# Editing an antibody Fv against ribosomal protein uL10

The target was large ribosomal subunit protein uL10 from Flavobacterium psychrophilum: MTREEKSIAIGDLTEKLAGTNILYVADISGLNAETTSNLRRACFKAGIKLEVVKNTLLVKAMEASDKDFGDLPLTLKGNTSIFFADVANGPAKIIKDFRKKSDKPLLKGAFINDEIYIGDNLLDSLVNLKSRDEVIGEIIGLLQSPAKRVIAALLNNAESKGEVAE

The starting binder was an antibody Fv: VH: EVQLVESGGGLVQPGGSLRLSCAASGFTFSMARMNWVRQAPGKGLEWVGQIKSKASSYTTHYAESVKGRFTISRDDSKNSLYLQMNSLKTEDTAVYYCARIARFKPRSEYWGQGTTVTVSS VL: DIVMTQTPLSLSVTPGQPASISCKSSQSLVDEYGRNLLNWVLQKPGQSPQRLIYEVSNRFSGVPDRFSGSGSGTDFTLKISRVEAEDVGVYYCMQYLTLLTFGQGTKLEIK

The predicted pose of the binder on its target:
């Protein structure tokens, strides 16, 4: 890969990193051609872009980014693929499904709404992670019953971020 | 604007204990690995220790000169870094700085103003 | 442990003249991604350390272009093309490949 080709690749990755709030990094190497095709198809159906990347180019793109990826780049060893998603647990669900019959994809980590998750041992936790839309839908459902209204009040109090009303 | 503000320095006798604090603002503290760095009077900068983020299990590392006596901790809900110093020696007399040096966000290098610790009889 | 060695430890310079500070590490500072994890830090008299240069050669915002860094692997250099009175202080090289280690510092004074 030439210096110019590397610069273009880093620029493309930097733009993709700027445009996403949800990404997963995983090792998908060693899957046969049929399973890899099925994985790409599952990602496509879920609106997830799956890309194989060179670690050195991804690290340089993360350095150039305004986003803070913390220590996530330390996981970028060996073969790396990025899942770019719009739903927080989307890639985790796909990875878990494929792990039922294979030891890959192997989760390295995730960046989800300015939070970092490191390690394959977090896969189950990430599958259960709810999107903002799912949380909002659950809150609306909870407000239609007395028990659900109590839970919604507790959830609203637990969100003490600057953007959340008291 | 990023700020790191150390506090808790003072005069203490050898063998005593002291707890330093560092209040952070202007960056995502919970994702940062944080460092304590000290400077003895008339001497250079000496790294004291590091604590990693929650994502890295808050793993800590210490300079050999303070290992077993100093403990670094953090409270991400308060954006605060702490240094518990026990069994203090006169050699621990220094200005103590908290610092963020990001390995993968190199433009994120930040230093506090420092707090002075004096260990003497 | 990575040992950082600066030379000279003290430097007295006539205003307007160049200055050069060497920093050598006991191990390569190149990570597995090809980056040289070496910064330069300035401590002016009576002040806390302040950032100067990151990853060998990149100036932080607000740092004058008379400051330049170069080198790779184990050998690094900070140059000031024309020293000014405000440049007085102690310059440290800092590695962050494995934890954090500083050079001894180079005190820059004006003649």
């Amino acid at each position: 890969m030439t210096r110019e080709e590397k610069s273009i690749a880093i620029g493309d990755l930097t733009e993709k990193l700027a445009g996403t709030n949800i990404l997963y990094v995983a090792d998908i190497s060693g899957l046969n051609a049929e399973t890899t095709s099925n994985l790409r198809r599952a990602c496509f159906k879920a609106g997830i872009k799956l890309e194989v990347v060179k670690n050195t180019l991804l690290v340089k793109a993360m350095e150039a980014s305004d986003k803070d990826f913390g220590d996530l780049p330390l996981t970028l060893k060996g073969n790396t693929s990025i899942f770019f998603a719009d739903v927080a647990n989307g890639p985790a669900k796909i990875i878990k499904d494929f792990r039922k019959k294979s030891d890959k994809p192997l989760l390295k980590g995730a960046f989800i709404n300015d939070e970092i998750y490191i390690g394959d041992n977090l896969l189950d936790s990430l599958v259960n992670l709810k999107s903002r839309d799912e949380v909002i839908g659950e809150i609306i459902g909870l407000l239609q019953s007395p028990a659900k209204r109590v839970i919604a009040a507790l959830l609203n109090n637990a969100e003490s971020k600057g953007e959340v009303a008291e | 604007e990023v700020q790191l503000v150390e506090s808790g320095g003072g005069l203490v006798q050898p063998g005593g204990s002291l707890r330093l604090s560092c209040a952070a603002s202007g960056f995502t503290f919970s994702m940062a690995r944080m460092n304590w760095v000290r400077q003895a009077p008339g001497k250079g900068l000496e790294w004291v220790g590091q604590i990693k983020s929650k994502a890295s299990s808050y793993t800590t590392h210490y300079a050999e000169s303070v290992k077993g006596r100093f403990t670094i901790s953090r409270d991400d809900s308060k954006n605060s870094l702490y240094l518990q110093m026990n069994s203090l020696k006169t050699e621990d007399t220094a200005v103590y700085y908290c610092a963020r040096i990001a390995r993968f966000k190199p433009r994120s290098e930040y230093w506090g103003q420092g707090t002075t610790v004096t260990v003497s009889s | 442990d990575i040992v950082m060695t600066q030379t000279p430890l003290s430097l007295s310079v006539t205003p307007g003249q160049p200055a050069s500070i060497s920093c050598k590490s006991s191990q390569s500072l190149v990570d597995e991604y090809g980056r040289n994890l070496l910064n330069w830090v300035l401590q002016k008299p009576g002040q806390s350390p302040q950032r100067l240069i990151y990853e060998v050669s990149n100036r932080f915002s607000g740092v004058p272009d008379r400051f330049s860094g170069s080198g790779s692997g184990t050998d690094f250099t900070l140059k000031i093309s024309r020293v000014e009175a405000e440049d007085v202080g102690v310059y440290y090289c800092m590695q962050y490949l494995t934890l954090l280690t500083f050079g001894q510092g180079t005190k820059l004074e004006i003649k």

The site combined a largely hydrophobic patch (Val59, Pro73, Leu74, Leu76), acidic residues (helical Glu63 and loop residues Asp68 and Asp71), and a strand bearing Ile116 and Ile118.

Binder residues carry H: for the heavy chain or L: for the light chain, and target residues have no prefix. Numbering is sequential along each chain. Each design was compared with the parent sequence, meaning the best one so far. All structures and outcomes here are computed predictions, untested by experiment.

## 1. H:p.Phe104Tyr + L:p.Tyr33Leu

When these edits went into the binder, predicted affinity fell sharply. In the parent sequence, H:Phe104 in CDR-H3 rested on Val59, Pro73 and Leu74. L:Tyr33 in CDR-L1 lay against Asn55, Thr56 and Val59 and hydrogen-bonded to the Pro73 and Leu76 backbones. The variant could not be placed reliably. Disturbing the aromatic cover of this patch may have been costly, but neither edit could be singled out.

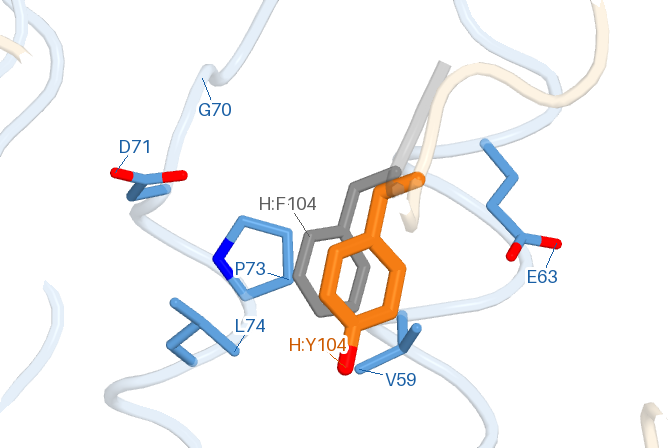
H:p.Phe104Tyr near Val59, Pro73 and Leu74, with the old side chain gray, the new one orange and target residues blue. Only one of the repeated predictions is pictured each time, with dashes for its possible hydrogen bonds; some don't hold up in repeat predictions, and the text doesn't count them.

## 2. H:p.Ser56Gly + H:p.Phe104Val

With the parent sequence as the baseline, this pair greatly lowered predicted affinity. H:Ser56 in CDR-H2 had only grazed Asp71 and Ile118, whereas H:Phe104 had sat on the hydrophobic patch. Both edits removed side-chain bulk, though no dependable binding arrangement emerged to show the consequences.

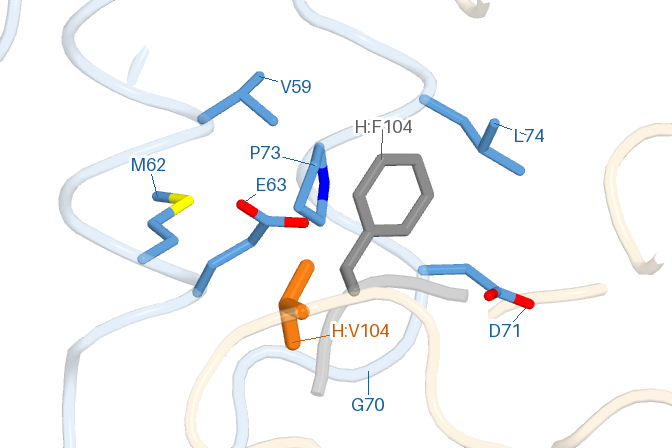
H:p.Phe104Val, laid onto the earlier design's pose beside Val59, Pro73 and Leu74.

## 3. H:p.Ser56Leu

Carrying H:p.Ser56Leu, the binder was greatly improved in predicted binding. Where serine had scarcely reached Asp71 and Ile118, leucine settled against both. Its longer, nonpolar side chain probably filled space beside the isoleucine. This design became the parent sequence.

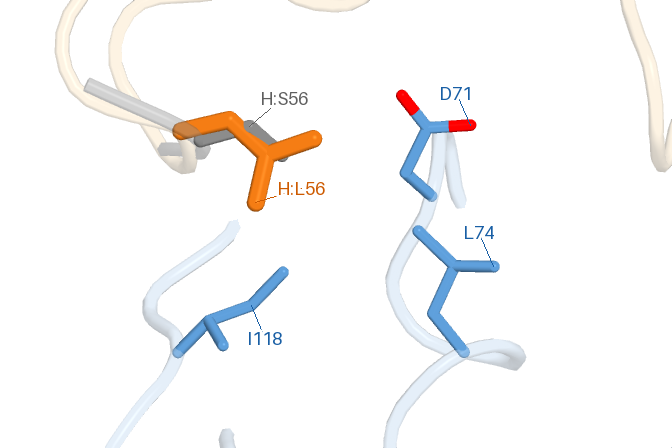
H:p.Ser56Leu with Asp71, Leu74 and Ile118.

## 4. H:p.Met31Asn

When H:p.Met31Asn was introduced into CDR-H1, predicted affinity rose. Methionine had touched Asp68, Phe111 and the stretch from Asp114 to Ile116. Asparagine kept the Ile116 contact and hydrogen-bonded to the backbones of Asp68 and Asp114. A short amide seemed to suit these exposed loop backbones better than a greasy chain. The edit was carried forward.

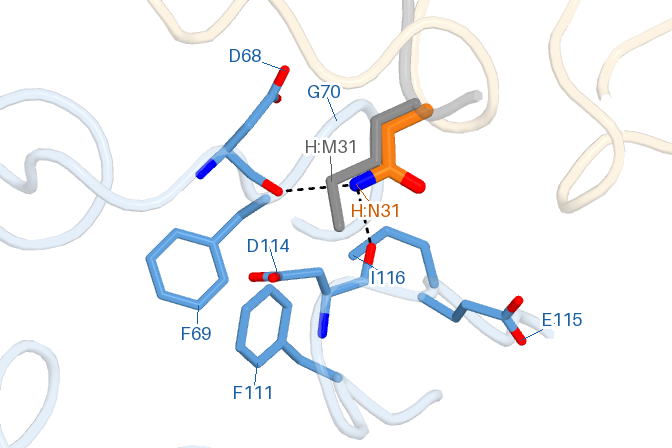
H:p.Met31Asn among Asp68, Phe111, Asp114 and Ile116.

## 5. H:p.Phe104Val

Against the updated parent sequence, H:p.Phe104Val alone lowered predicted affinity. Valine still met Pro73 and Leu74 but fell short of Val59. Elsewhere, H:Arg103 gained contact with Leu74, while H:Lys105 lost its packing against Asp68 and L:Arg35 against Glu63. The patch apparently needed reach as well as hydrophobicity, and phenylalanine stayed.

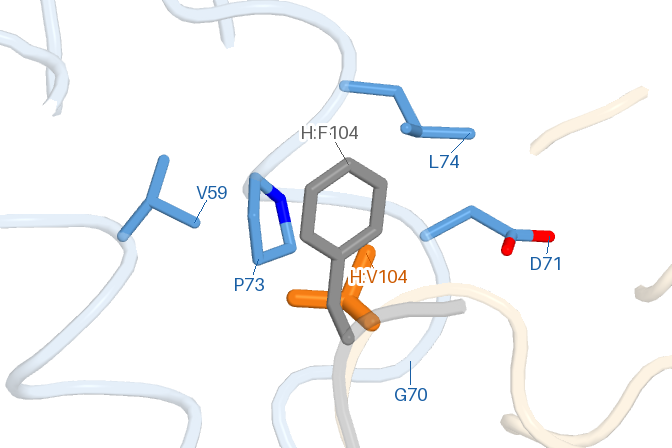
H:p.Phe104Val with Val59, Pro73 and Leu74.

## 6. H:p.Arg103Pro + H:p.Arg107Pro

With these two prolines in CDR-H3, the binder was impaired in predicted binding. Position H:103 traded glancing contacts with Asp71 and Leu74 for one with Glu63, and H:107 had no stable contact before or after. H:Lys105, however, lost its hydrogen bond to the Asp66 backbone. Proline restricts backbone geometry, so the pair may have strained the loop. It was not kept.

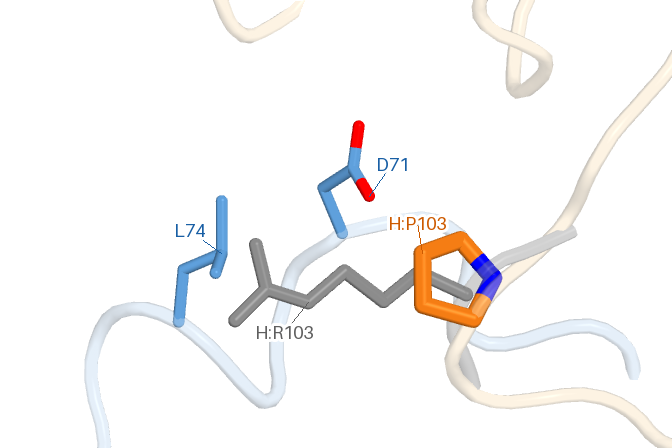
H:p.Arg103Pro near Asp71 and Leu74.

## 7. H:p.Arg33Gln + H:p.Ala55Trp

Once these edits were in place, predicted affinity dropped steeply. H:Arg33 in CDR-H1 had formed a salt bridge with Asp71, which neutral glutamine hardly reached. In CDR-H2, tryptophan kept alanine's contacts with Ile116 and Ile118, added Tyr117 and Leu122, and hydrogen-bonded to the Ile116 backbone. Among other shifts, H:Leu56 left Ile118 for Leu74. The lost charge pair, crowding at the strand, or both could have outweighed the new contacts.

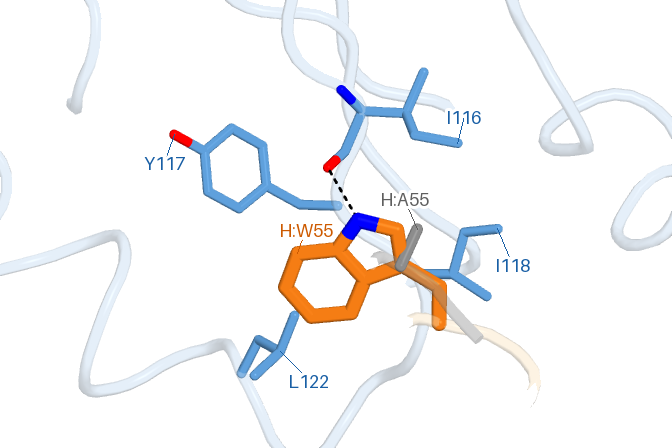
H:p.Ala55Trp with Ile116, Tyr117, Ile118 and Leu122.

## 8. H:p.Arg100Lys

Relative to the parent sequence, H:p.Arg100Lys kept predicted affinity near baseline. The CDR-H3 arginine had made a salt bridge with Asp68, while lysine found no lasting partner. Nearby contacts rearranged, with H:Phe104 exchanging Val59 for Asp71 and H:Lys105 bonding to the backbone of Lys67 instead of Asp66. The bridge appeared dispensable, or its loss was offset. Arginine was retained.

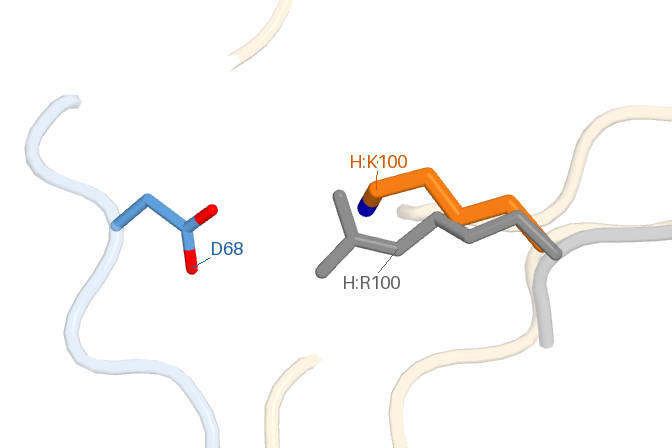
H:p.Arg100Lys beside Asp68.

## 9. H:p.Asn31Met + H:p.Ala55Tyr

Bearing this pair, the binder was weaker in modelled binding than the parent sequence. Methionine made broad contact but gave up the hydrogen bonds to the Asp68 and Asp114 backbones. Tyrosine hydrogen-bonded to Glu115 and lay against Ile116, yet both it and H:Leu56 were off Ile118. Design 4 suggested that the methionine contributed to the decline, leaving tyrosine's share uncertain.

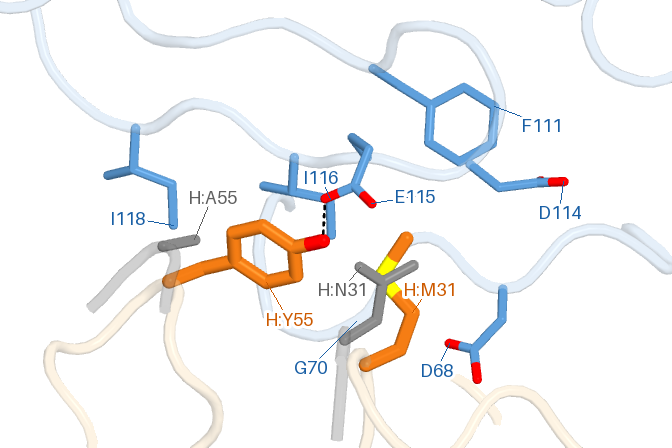
H:p.Asn31Met + H:p.Ala55Tyr with Asp68, Asp114, Glu115, Ile116 and Ile118.

## 10. H:p.Arg103Pro + L:p.Tyr33Phe

When these edits entered the binder, predicted affinity rose. Phenylalanine lost tyrosine's hydrogen bonds to the Pro73 and Leu76 backbones, but nestled against Asn55 and Leu76 as well as Thr56 and Val59. H:Pro103 merely brushed Glu63, much as arginine had brushed Asp71 and Leu74. Meanwhile, H:Arg107 gained hydrogen bonds to the Glu63 and Ala64 backbones, and L:Arg35 reached Val59.

Better ring seating or a more favorable loop shape could explain the gain, and both edits were carried forward. The result also hinted that the trouble in design 6 had involved H:Pro107.

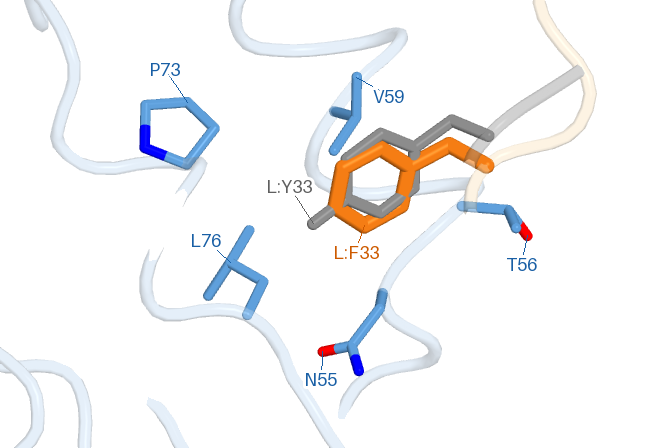
L:p.Tyr33Phe with Asn55, Thr56, Val59, Pro73 and Leu76.

## 11. H:p.Ala55Ser

With the new parent sequence as the baseline, H:p.Ala55Ser left predicted affinity about level. Serine touched Ile116 and Ile118 just as alanine had, suggesting that a small side chain fitted with or without a hydroxyl. Alanine stayed.

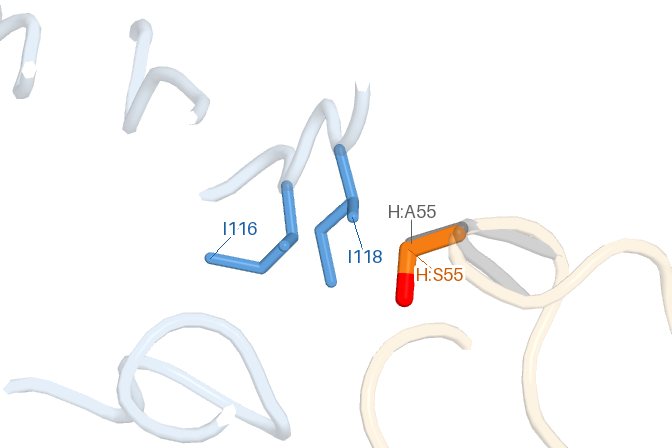
H:p.Ala55Ser beside Ile116 and Ile118.

## 12. H:p.Lys54Pro

Carrying H:p.Lys54Pro, the binder was essentially unchanged in predicted binding. Neither residue engaged the target consistently, and CDR-H2 seemed to tolerate the stiffer backbone. The edit was not adopted.

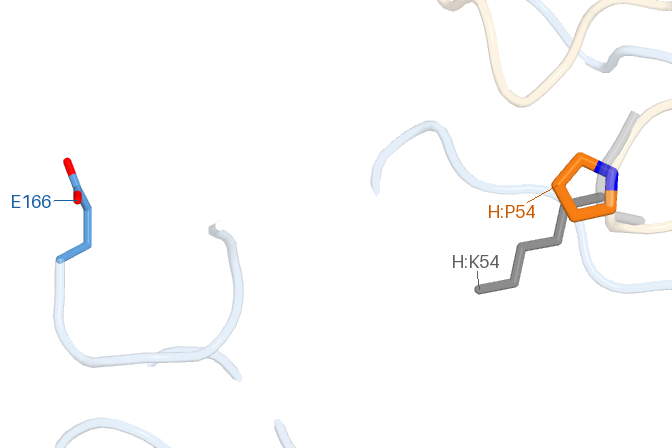
H:p.Lys54Pro with Glu166.

## 13. L:p.Glu32Gln

When L:p.Glu32Gln went into CDR-L1, predicted affinity held. A salt bridge with Lys77 became a simple packing contact, while H:Phe104 lost touch with Val59 and H:Arg107 with the Ala64 backbone. The charge pair probably added little net benefit, as is common when water competes for both partners. The parent sequence stood.

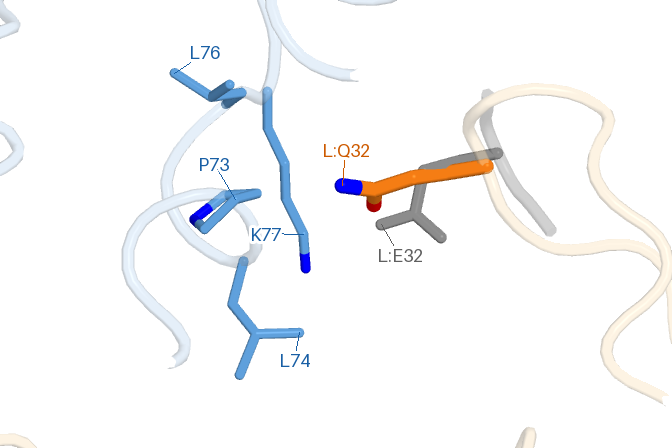
L:p.Glu32Gln near Leu76 and Lys77.

## 14. H:p.Leu56Val + H:p.Arg107Gly

Compared with the parent sequence, these edits lowered predicted affinity by a wide margin. Valine only skimmed Asp71 and Ile118, where leucine had been seated, and glycine lost arginine's hydrogen bonds to the Glu63 and Ala64 backbones. The binder also shifted on the target. The shorter reach at H:56 echoed the original serine, but a looser CDR-H3 could have mattered too.

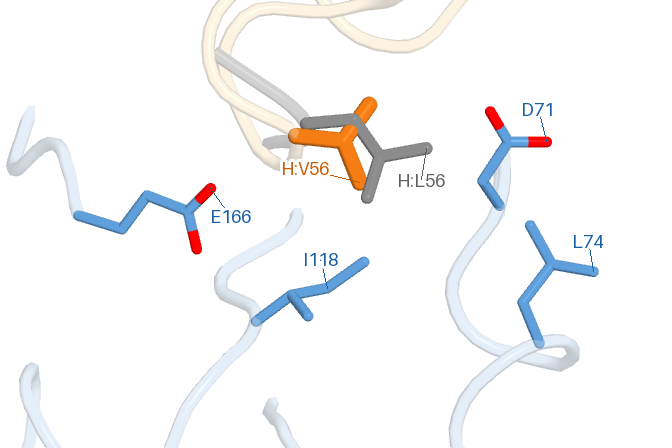
H:p.Leu56Val with Asp71, Leu74 and Ile118.

## 15. H:p.Arg33Lys

With H:p.Arg33Lys, the binder roughly matched the parent sequence in predicted binding. Lysine preserved the salt bridge with Asp71 and also lay against that residue, suggesting that either positive side chain could serve. Arginine remained.

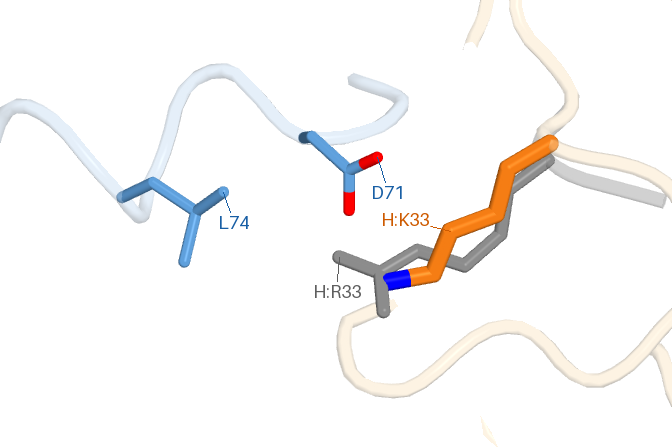
H:p.Arg33Lys beside Asp71 and Leu74.

## What this target wanted from a binder

The best overall was design 10, far ahead of the start in predicted binding, with H:p.Met31Asn + H:p.Ser56Leu + H:p.Arg103Pro + L:p.Tyr33Phe.

Its sequence was: VH: EVQLVESGGGLVQPGGSLRLSCAASGFTFSNARMNWVRQAPGKGLEWVGQIKSKALSYTTHYAESVKGRFTISRDDSKNSLYLQMNSLKTEDTAVYYCARIAPFKPRSEYWGQGTTVTVSS VL: DIVMTQTPLSLSVTPGQPASISCKSSQSLVDEFGRNLLNWVLQKPGQSPQRLIYEVSNRFSGVPDRFSGSGSGTDFTLKISRVEAEDVGVYYCMQYLTLLTFGQGTKLEIK

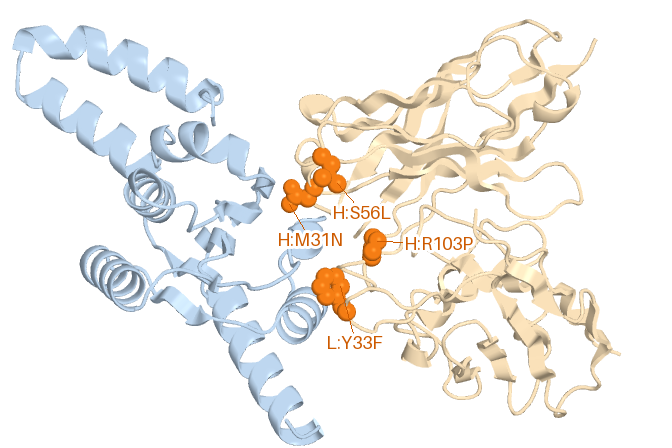
The final complex, with the target pale blue, the binder pale orange and side chains that differ from the start as orange spheres.

The predictions most clearly favored leucine at H:56, long enough to reach Ile118, and asparagine at H:31, able to hydrogen-bond to the Asp68 and Asp114 backbones. Over the hydrophobic patch they favored phenylalanine at H:104, and also at L:33, although that edit was only tried alongside H:Pro103. They were consistent with keeping a positive charge at H:33 opposite Asp71, a small residue at H:55, and arginine at H:107. The salt bridges from H:100 and L:32 seemed less important.

The models argued against shrinking H:104 to valine. Less certainly, because the edits came in pairs, they disfavored bulky aromatics at H:55, a neutral H:33, and proline or glycine at H:107.